Designing an antibody against a bacterial methyltransferase

An arginine projects from a helix of this bacterial methyltransferase, and the third heavy-chain loop of our starting antibody meets it with a salt bridge and backbone hydrogen bonds. What else might this surface ask of a binder? None of these antibodies has been made or assayed, so every structure and outcome is a prediction.

The target sequence: MPSTYEKIYAVVKKIPYGRVATYGQVAGLAGIPRQARQVGYALNHLTDNDIPWHRVINARGEISGRSNPDYARLQRILLEEEGITFSPDGRTSLTRFLWKP

The starting antibody Fv: VH: EVKLEESGGGLVQPGGSMKLSCVASGFTGDDIQVNWVRQSPEKGLEWVAEIDFSLVPAVTYYAESVKGRFTISSDKSKRSVYLQMNNLRAEDTGIYFCSLSDLDRDYWGQGTLVTVSS VL: QAVVTQESALTTSPGETVTLTCRSSTGAVTDSHFPNWVQEKPDHLFTGLIGGTSNRAPGVPARFSGSLIGDKAALTITGAQTDDEAIYFCALLLGSDWVFGGGTKLTVL

Co-folded model of the target and the binder:
């Protein structure tokens, strides 16, 4: 049986280039609704660079205000390279960019 | 400094209604889930309801003992979550806490007392 | 109805290691029940310690650790301090409901 973290990583791998998913959406697709925090924990424990962690953002359309600003800056760079745009207030359009699996 | 403040508790007769508020200030966390939890001498801590803001739109959940009687709602402009409690029973008596969870940690208020007594 | 059971009281001494447990009437406690641990100090001062089996919240001292031991969730305090005297609740997600244990009163003498 895959662990909770393995289920989360499998979902994150499926987020398409140029799209984003929210922590809650990933949790639901991983079979653990209401556990957005567990998605946050799993992404913080990543040691594998092939998982597109940068495509996971919060439900306000923002890069998470978590404790590491260097990763937040990298995340924005990676998302902008994929064509995702941010307004001056730091939000992207979930209408335009949310993954609709 | 994050502060959660519950309000709206008081004395009410069985069959009555009451609306509780939870107001958050100083909070900057992500993808919030807010839970109402009540505490009584007889039952200890008891989960009541949840609103999950990590989804758009937010999704709500209720304990079986309160389904159909309680409704959780929010007003994001006021940074507030509400618990509308209808058809109150003696077993609903307790101190009601809101607990706000972000992606890292939980915050708890100091509670508001609800007494349902004839 | 599901019942979550904890020791009602435990006594330890400063510097000792103590383990609190959390059992479910529905069967073995697993990571998929998302065991949470919350500390209550006088006047309803609640502090979240563990947010899912072993995930310590920011600012919680390293002497607190969460785990699964056999069929139970566990909170271990390695090197207990007098300030750790409190009531400790676990909560499990059982079906769609969070279910709290009755709490363990920890005395540090």
């Amino acid at each position: 049986m895959p662990s909770t973290y393995e289920k989360i990583y499998a979902v994150v791998k499926k987020i398409p280039y140029g799209r984003v998913a929210t922590y809650g959406q990933v949790a639901g697709l991983a079979g653990i609704p209401r556990q957005a925090r567990q998605v946050g924990y799993a992404l913080n424990h990543l040691t594998d660079n092939d998982i597109p962690w940068h495509r996971v953002i919060n439900a306000r359309g923002e890069i998470s205000g978590r404790s590491n600003p260097d990763y937040a800056r990298l995340q924005r760079i990676l998302l902008e390279e994929e064509g995702i745009t941010f307004s001056p207030d730091g939000r992207t359009s979930l209408t335009r960019f949310l993954w609709k699996p | 400094e994050v502060k959660l403040e519950e309000s709206g508790g008081g004395l009410v007769q069985p069959g009555g209604s009451m609306k509780l508020s939870c107001v958050a200030s100083g909070f900057t966390g992500d993808d919030i889930q807010v839970n109402w939890v009540r505490q009584s001498p007889e039952k200890g801590l008891e989960w009541v309801a949840e609103i999950d803001f990590s989804l758009v739109p937010a999704v709500t959940y209720y304990a079986e003992s309160v389904k159909g009687r309680f409704t959780i709602s929010s007003d994001k402009s006021k940074r507030s979550v509400y618990l509308q409690m209808n058809n109150l029973r003696a077993e609903d008596t307790g101190i009601y806490f809101c607990s706000l969870s972000d992606l890292d940690r939980d915050y708890w208020g100091q509670g508001t007392l609800v007494t349902v007594s004839s | 109805q599901a019942v979550v059971t904890q020791e009602s009281a435990l006594t330890t001494s400063p510097g000792e290691t103590v383990t609190l447990t959390c059992r479910s009437s529905t069967g073995a406690v697993t990571d998929s029940h998302f065991p949470n641990w919350v500390q209550e100090k006088p006047d309803h001062l609640f502090t979240g310690l563990i947010g899912g089996t072993s995930n310590r919240a920011p600012g919680v001292p390293a002497r607190f650790s969460g785990s699964l031991i056999g069929d139970k969730a566990a909170l271990t305090i390695t090197g207990a301090q007098t300030d750790d005297e409190a009531i400790y609740f676990c909560a499990l997600l059982l079906g769609s409901d969070w279910v709290f244990g009755g709490g363990t009163k920890l005395t540090v003498l």

Binder residues carry H: or L: for the heavy or light chain, and numbering is sequential along each chain. Target residues, like that arginine, R37, have no prefix. Each variant is made from and compared with the baseline, our best design so far.

In CDR-H2, H:E50 forms a salt bridge with R34, and the H:S54 backbone hydrogen-bonds to T22 and G24. Is binding impaired by H:E50K with H:S54N?

Result: Yes, severely, by prediction. No reliable pose emerges. Lysine could repel R34, but we cannot divide the blame between the mutations.

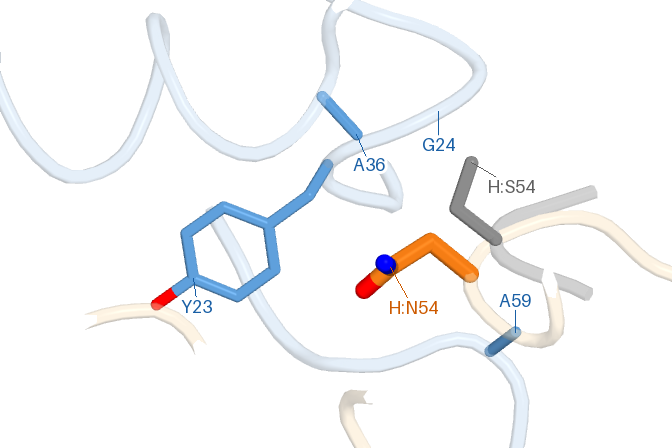
H:S54N, with the old side chain gray, the new one orange, and target residues Y23, G24, A36 and A59 blue. In every panel, a dashed line is a polar contact in that particular model; only those that persist from model to model count as bonds in the text.

H:D104 in CDR-H3 pairs its charge with R66. Would you rate H:D104E as positive, negative or null for affinity?

Result: Null, most likely, in the model. Glutamate keeps the salt bridge and rests against R66, suggesting that either acid fits.

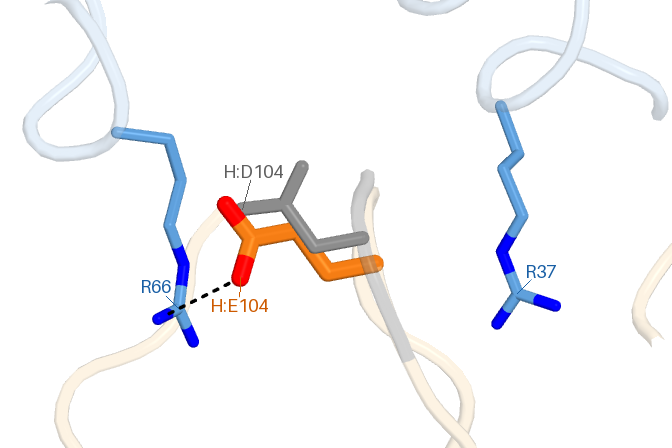
H:D104E with target residues R37 and R66.

H:E50 lies against R34 as well as balancing its charge. Does the H:E50W variant lose affinity for the target?

Result: Yes, much predicted affinity is lost. Tryptophan contacts P33 and R34, but the salt bridge disappears, as does the one from H:D30 to R60. Bulk seems a poor substitute for charge here.

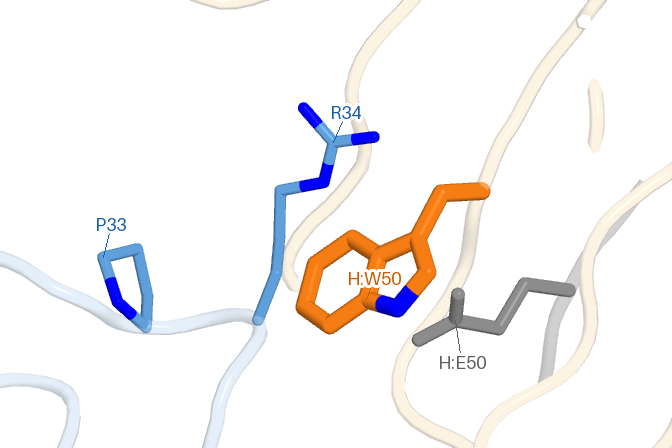
H:E50W with target residues P33 and R34.

The H:R105 backbone in CDR-H3 hydrogen-bonds to R37, while L:F34 in CDR-L1 nestles against I32, Q35 and Q38. Is binding impaired by H:R105W with L:F34M?

Result: Yes, modelled binding is impaired. Tryptophan only grazes R37, and methionine keeps Q35 and Q38 but loses I32. Contacts shift elsewhere too, and either mutation could be responsible.

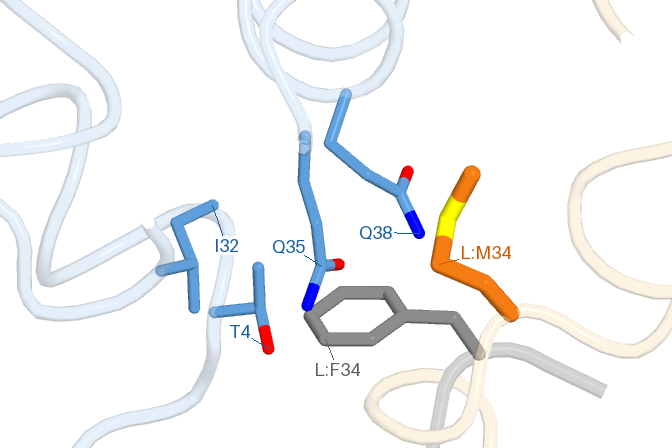
L:F34M with target residues T4, I32, Q35 and Q38.

H:F53 in CDR-H2 scarcely reaches A59. Is H:F53D positive, negative or null for affinity?

Result: Negative, the prediction says. Aspartate has just as little contact, so the interface offers no explanation. Perhaps the ring supports its own loop.

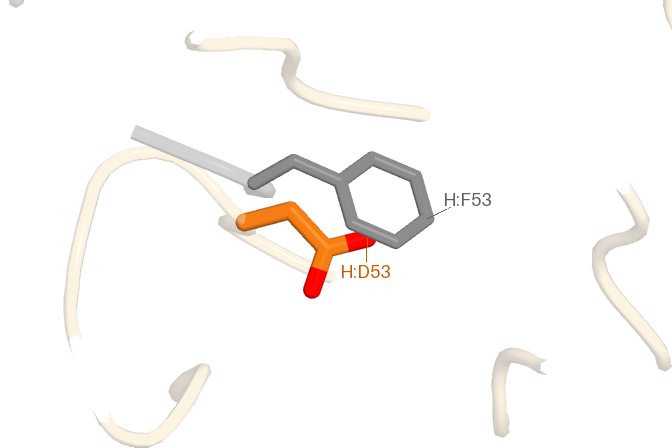
H:F53D, with no target residue near enough to draw.

L:L93 in CDR-L3 brushes R34 and Q35. Does the L:L93W variant lose affinity?

Result: Yes, computed affinity falls. The antibody adopts a different pose, with tryptophan against K7, possibly because the original arrangement cannot house so large a ring.

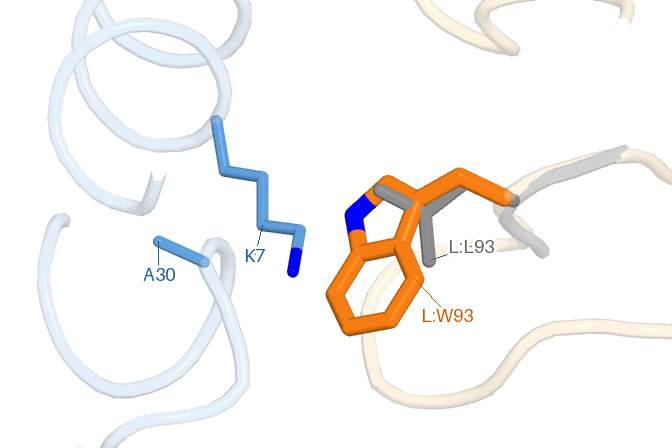
L:L93W with target residues K7 and A30, the old binder overlaid on the new pose.

In CDR-H3, H:S101 lightly touches R37, and H:D106 forms a salt bridge with it. Is binding impaired by H:S101Q with H:D106W?

Result: Yes, it is predicted to weaken. Neither new residue engages R37 appreciably, and the backbone bonds to it from H:D102 and H:R105 vanish. That loosened grip is a likely cause, though neither mutation is isolated.

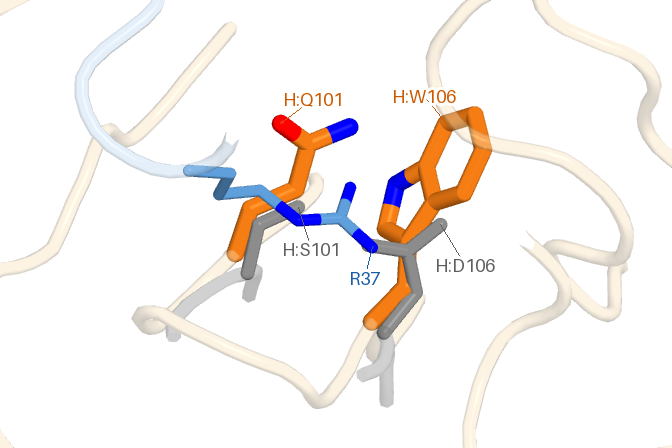
H:S101Q and H:D106W with target residue R37.

H:L103 in CDR-H3 sits against Y23, A36 and R66, and L:F34 against I32, Q35 and Q38. How would you rate H:L103Q with L:F34T: positive, negative or null?

Result: Negative for expected affinity. Of those partners, glutamine retains only R66 and threonine only Q35. New contacts elsewhere apparently cannot repay the lost hydrophobic packing.

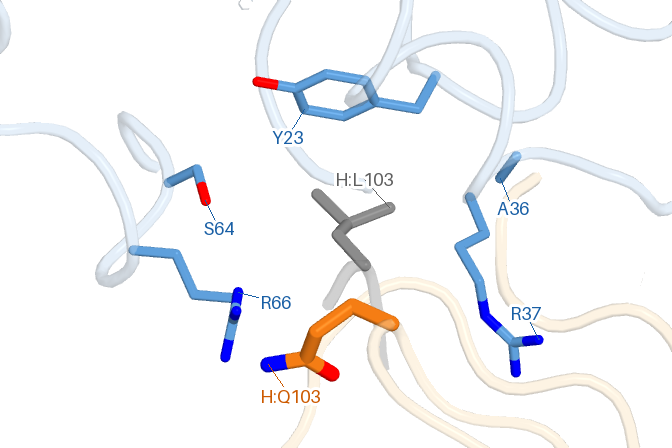
H:L103Q with target residues Y23, A36, R37, S64 and R66.

The framework residue L:G51 hydrogen-bonds to Q38 through its backbone. Does the L:G51A variant lose affinity?

Result: No, predicted affinity is preserved. Alanine skims R37, Q38 and Y41 without that bond, which therefore seems dispensable. The starting design remains our baseline.

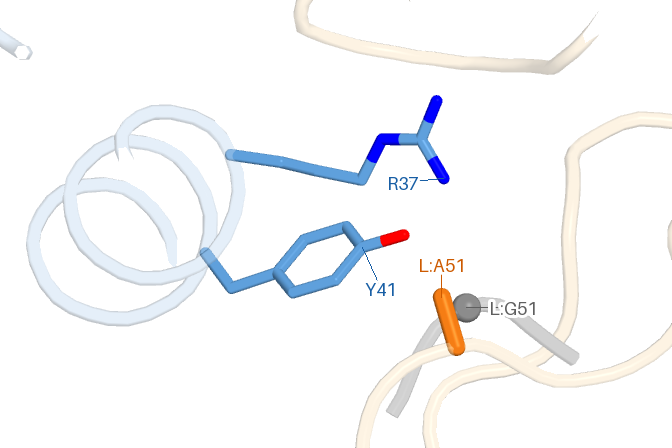
L:G51A with target residues R37 and Y41.

H:D31 in CDR-H1 contacts Y23 and N58 and hydrogen-bonds to the A59 backbone, while H:D104 pairs with R66. Is binding impaired by H:D31N with H:D104E?

Result: Not at all; predicted binding is enhanced, and both mutations enter the baseline. Asparagine only grazes R60, while glutamate lies against R66 and makes a backbone hydrogen bond to Y41. H:I32 gains contact with R37, and H:L103 leaves A36. Since H:D104E alone is neutral, the gain probably needs H:D31N, perhaps to let the loops resettle.

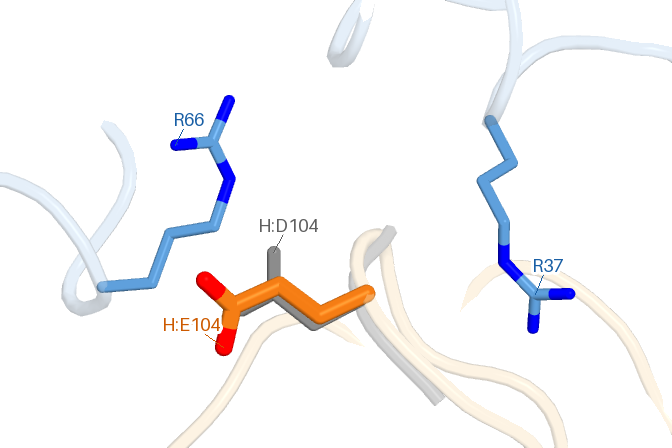
H:D104E in the double mutant, with target residues R37 and R66.

H:S54 holds T22 and G24 through its backbone. Would you call H:S54Y positive, negative or null for affinity?

Result: Strongly negative, as modelled. Tyrosine meets Y23, A36 and R37, but the backbone bonds go, and H:V56 leaves A59. The larger side chain probably displaces the loop.

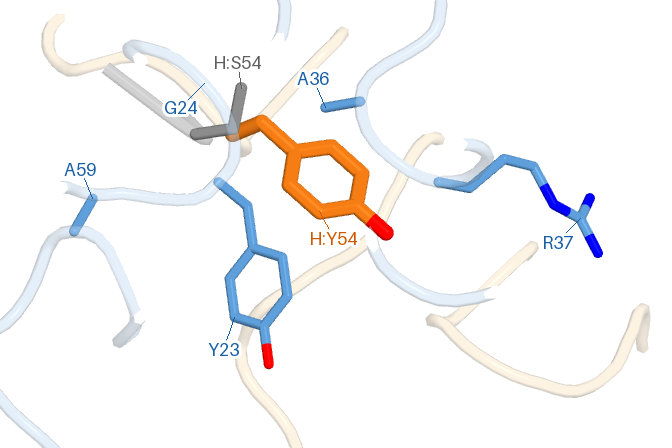
H:S54Y with target residues Y23, G24, A36, R37 and A59.

Next door in CDR-H2, H:L55 rests on G24. Does the H:L55G variant lose affinity?

Result: No, it gains predicted affinity and becomes the baseline. Glycine hardly contacts T22, G24 or A59, while H:D30 gains a hydrogen bond to the G65 backbone. Removing the side chain may relieve crowding or allow an easier turn.

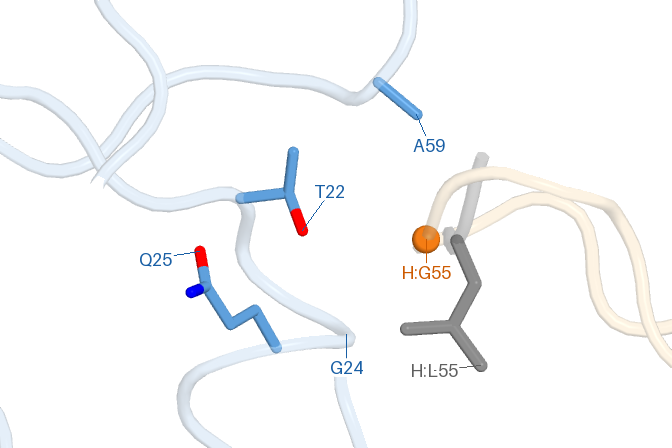
H:L55G with target residues T22, G24, Q25 and A59.

L:N55 in CDR-L2 hydrogen-bonds to Y5 and leans on Y41. Is binding impaired by L:N55F?

Result: No, it is preserved in the model, and the baseline stands. Phenylalanine keeps Y41, but the Y5 bond and the L:G51 bond to Q38 disappear. Aromatic packing may compensate.

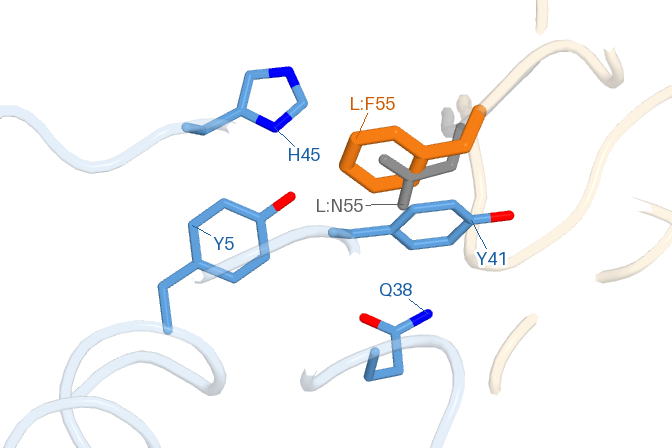
L:N55F with target residues Y5, Q38, Y41 and H45.

In this baseline, H:Q33 of CDR-H1 hydrogen-bonds to the R34 backbone, and H:E104 only brushes R37 and Y41. Is H:Q33D with H:E104K positive, negative or null?

Result: Negative for computed affinity. Aspartate loses the bond, lysine remains peripheral, and H:D30 lets go of N58 and R60. The missing bonds could be responsible, as could added positive charge near the target's arginines.

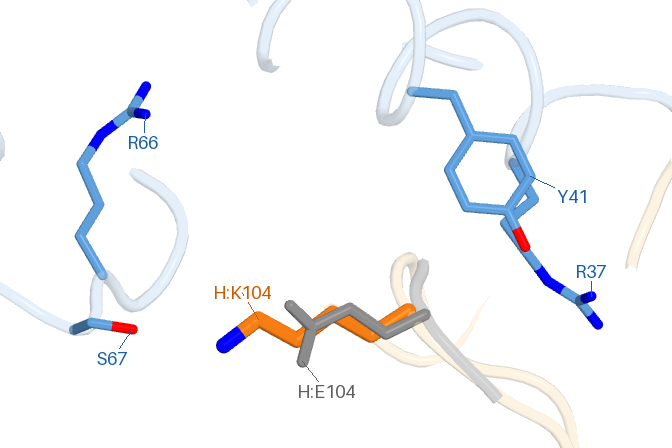
H:E104K with target residues R37, Y41, R66 and S67.

Suppose H:E104, with its faint contact to R37 and Y41, returns to aspartate. Does the H:E104D variant lose affinity?

Result: No, affinity is expected to hold. The R66 salt bridge returns while H:D30 loses N58 and R60, plausibly an even trade. The baseline keeps glutamate.

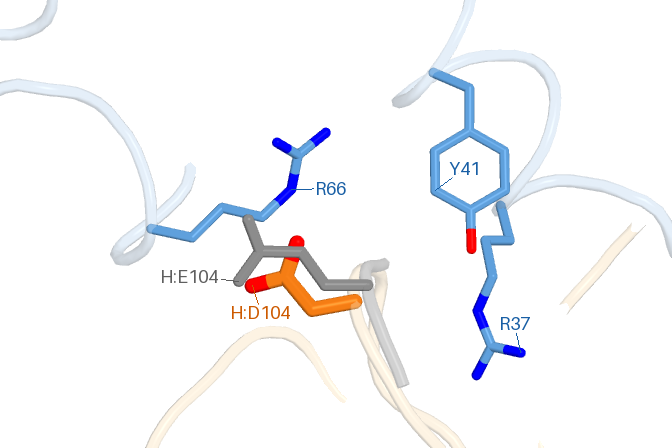
H:E104D with target residues R37, Y41 and R66.

H:S54, now beside a glycine, still makes its backbone bonds to T22 and G24. Is binding impaired by H:S54L?

Result: Yes, the predicted impairment is large. Leucine touches A36, the backbone bonds break, and H:I32 loses A36 and R37. Despite new light-chain contacts, bulk again appears to unseat this region.

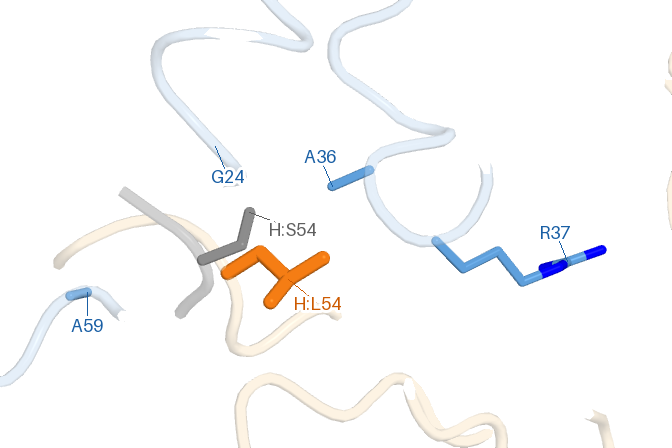
H:S54L with target residues G24, A36, R37 and A59.

Backbone hydrogen bonds link H:D102 in CDR-H3 to R37, and L:S96 in CDR-L3 to R34. Would you rate H:D102E with L:S96Q as positive, negative or null?

Result: Negative, most likely, for modelled affinity. Glutamine keeps its bond, but glutamate loses R37 and scarcely reaches R66. R60 also loses its salt bridge with H:D30 and finds the positive H:R79 nearby. These changes may explain the cost without assigning it to either mutation.

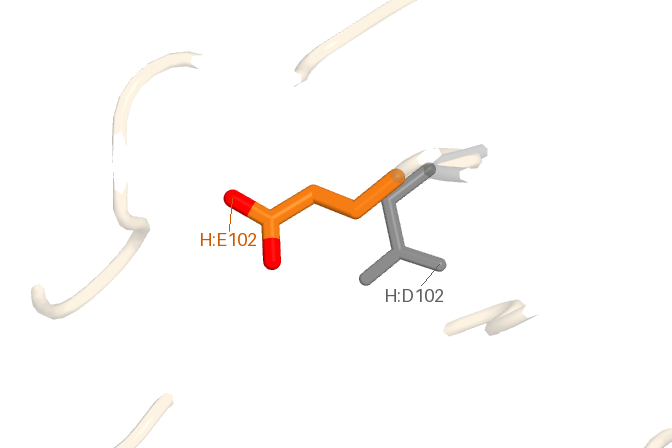
H:D102E, with no target residue near enough to draw.

H:L103 now rests on Y23 alone. Does the H:L103V variant lose affinity?

Result: Yes, predicted affinity drops sharply. Valine still contacts Y23, and the light chain gains hydrogen bonds, but H:D102 and H:R105 lose their backbone bonds to R37. A shorter side chain that branches nearer the backbone may distort the loop.

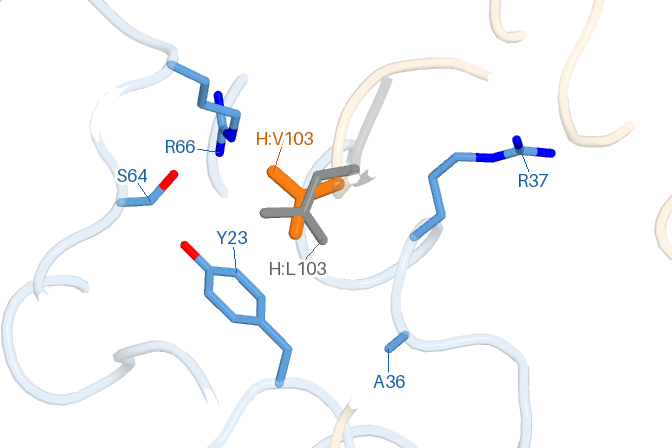
H:L103V with target residues Y23, A36, R37, S64 and R66.

The best design carries H:D31N, H:L55G and H:D104E. It has a confidently modelled interface and is predicted to bind far better than the start.

Its sequence: VH: EVKLEESGGGLVQPGGSMKLSCVASGFTGDNIQVNWVRQSPEKGLEWVAEIDFSGVPAVTYYAESVKGRFTISSDKSKRSVYLQMNNLRAEDTGIYFCSLSDLERDYWGQGTLVTVSS VL: QAVVTQESALTTSPGETVTLTCRSSTGAVTDSHFPNWVQEKPDHLFTGLIGGTSNRAPGVPARFSGSLIGDKAALTITGAQTDDEAIYFCALLLGSDWVFGGGTKLTVL

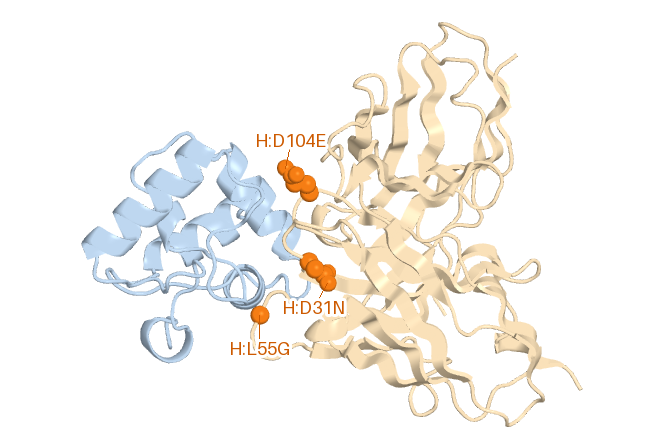
The whole final complex, with the target pale blue, the binder pale orange, and side chains that differ from the start as orange spheres.

So what does this target want? The predictions favor acidic partners for its arginines: H:E50 for R34, H:D106 for R37 and H:D30 for R60. They also favor a CDR-H3 that holds R37 through the backbones of H:D102 and H:R105, with leucine at H:103 against Y23. H:I32, H:V56, H:Y61 and L:F34 supply hydrophobic and aromatic packing, although none is varied alone.

Near T22 and G24, the predictions favor small residues, serine at H:54 and glycine at H:55. Neutral asparagine appears to suit H:31, either acid serves at H:104, and L:51 and L:55 tolerate the changes tried. The predictions argue against bulk at H:54 or L:93, aspartate in place of H:F53, valine at H:103, and giving up the arginines' acidic partners for large rings.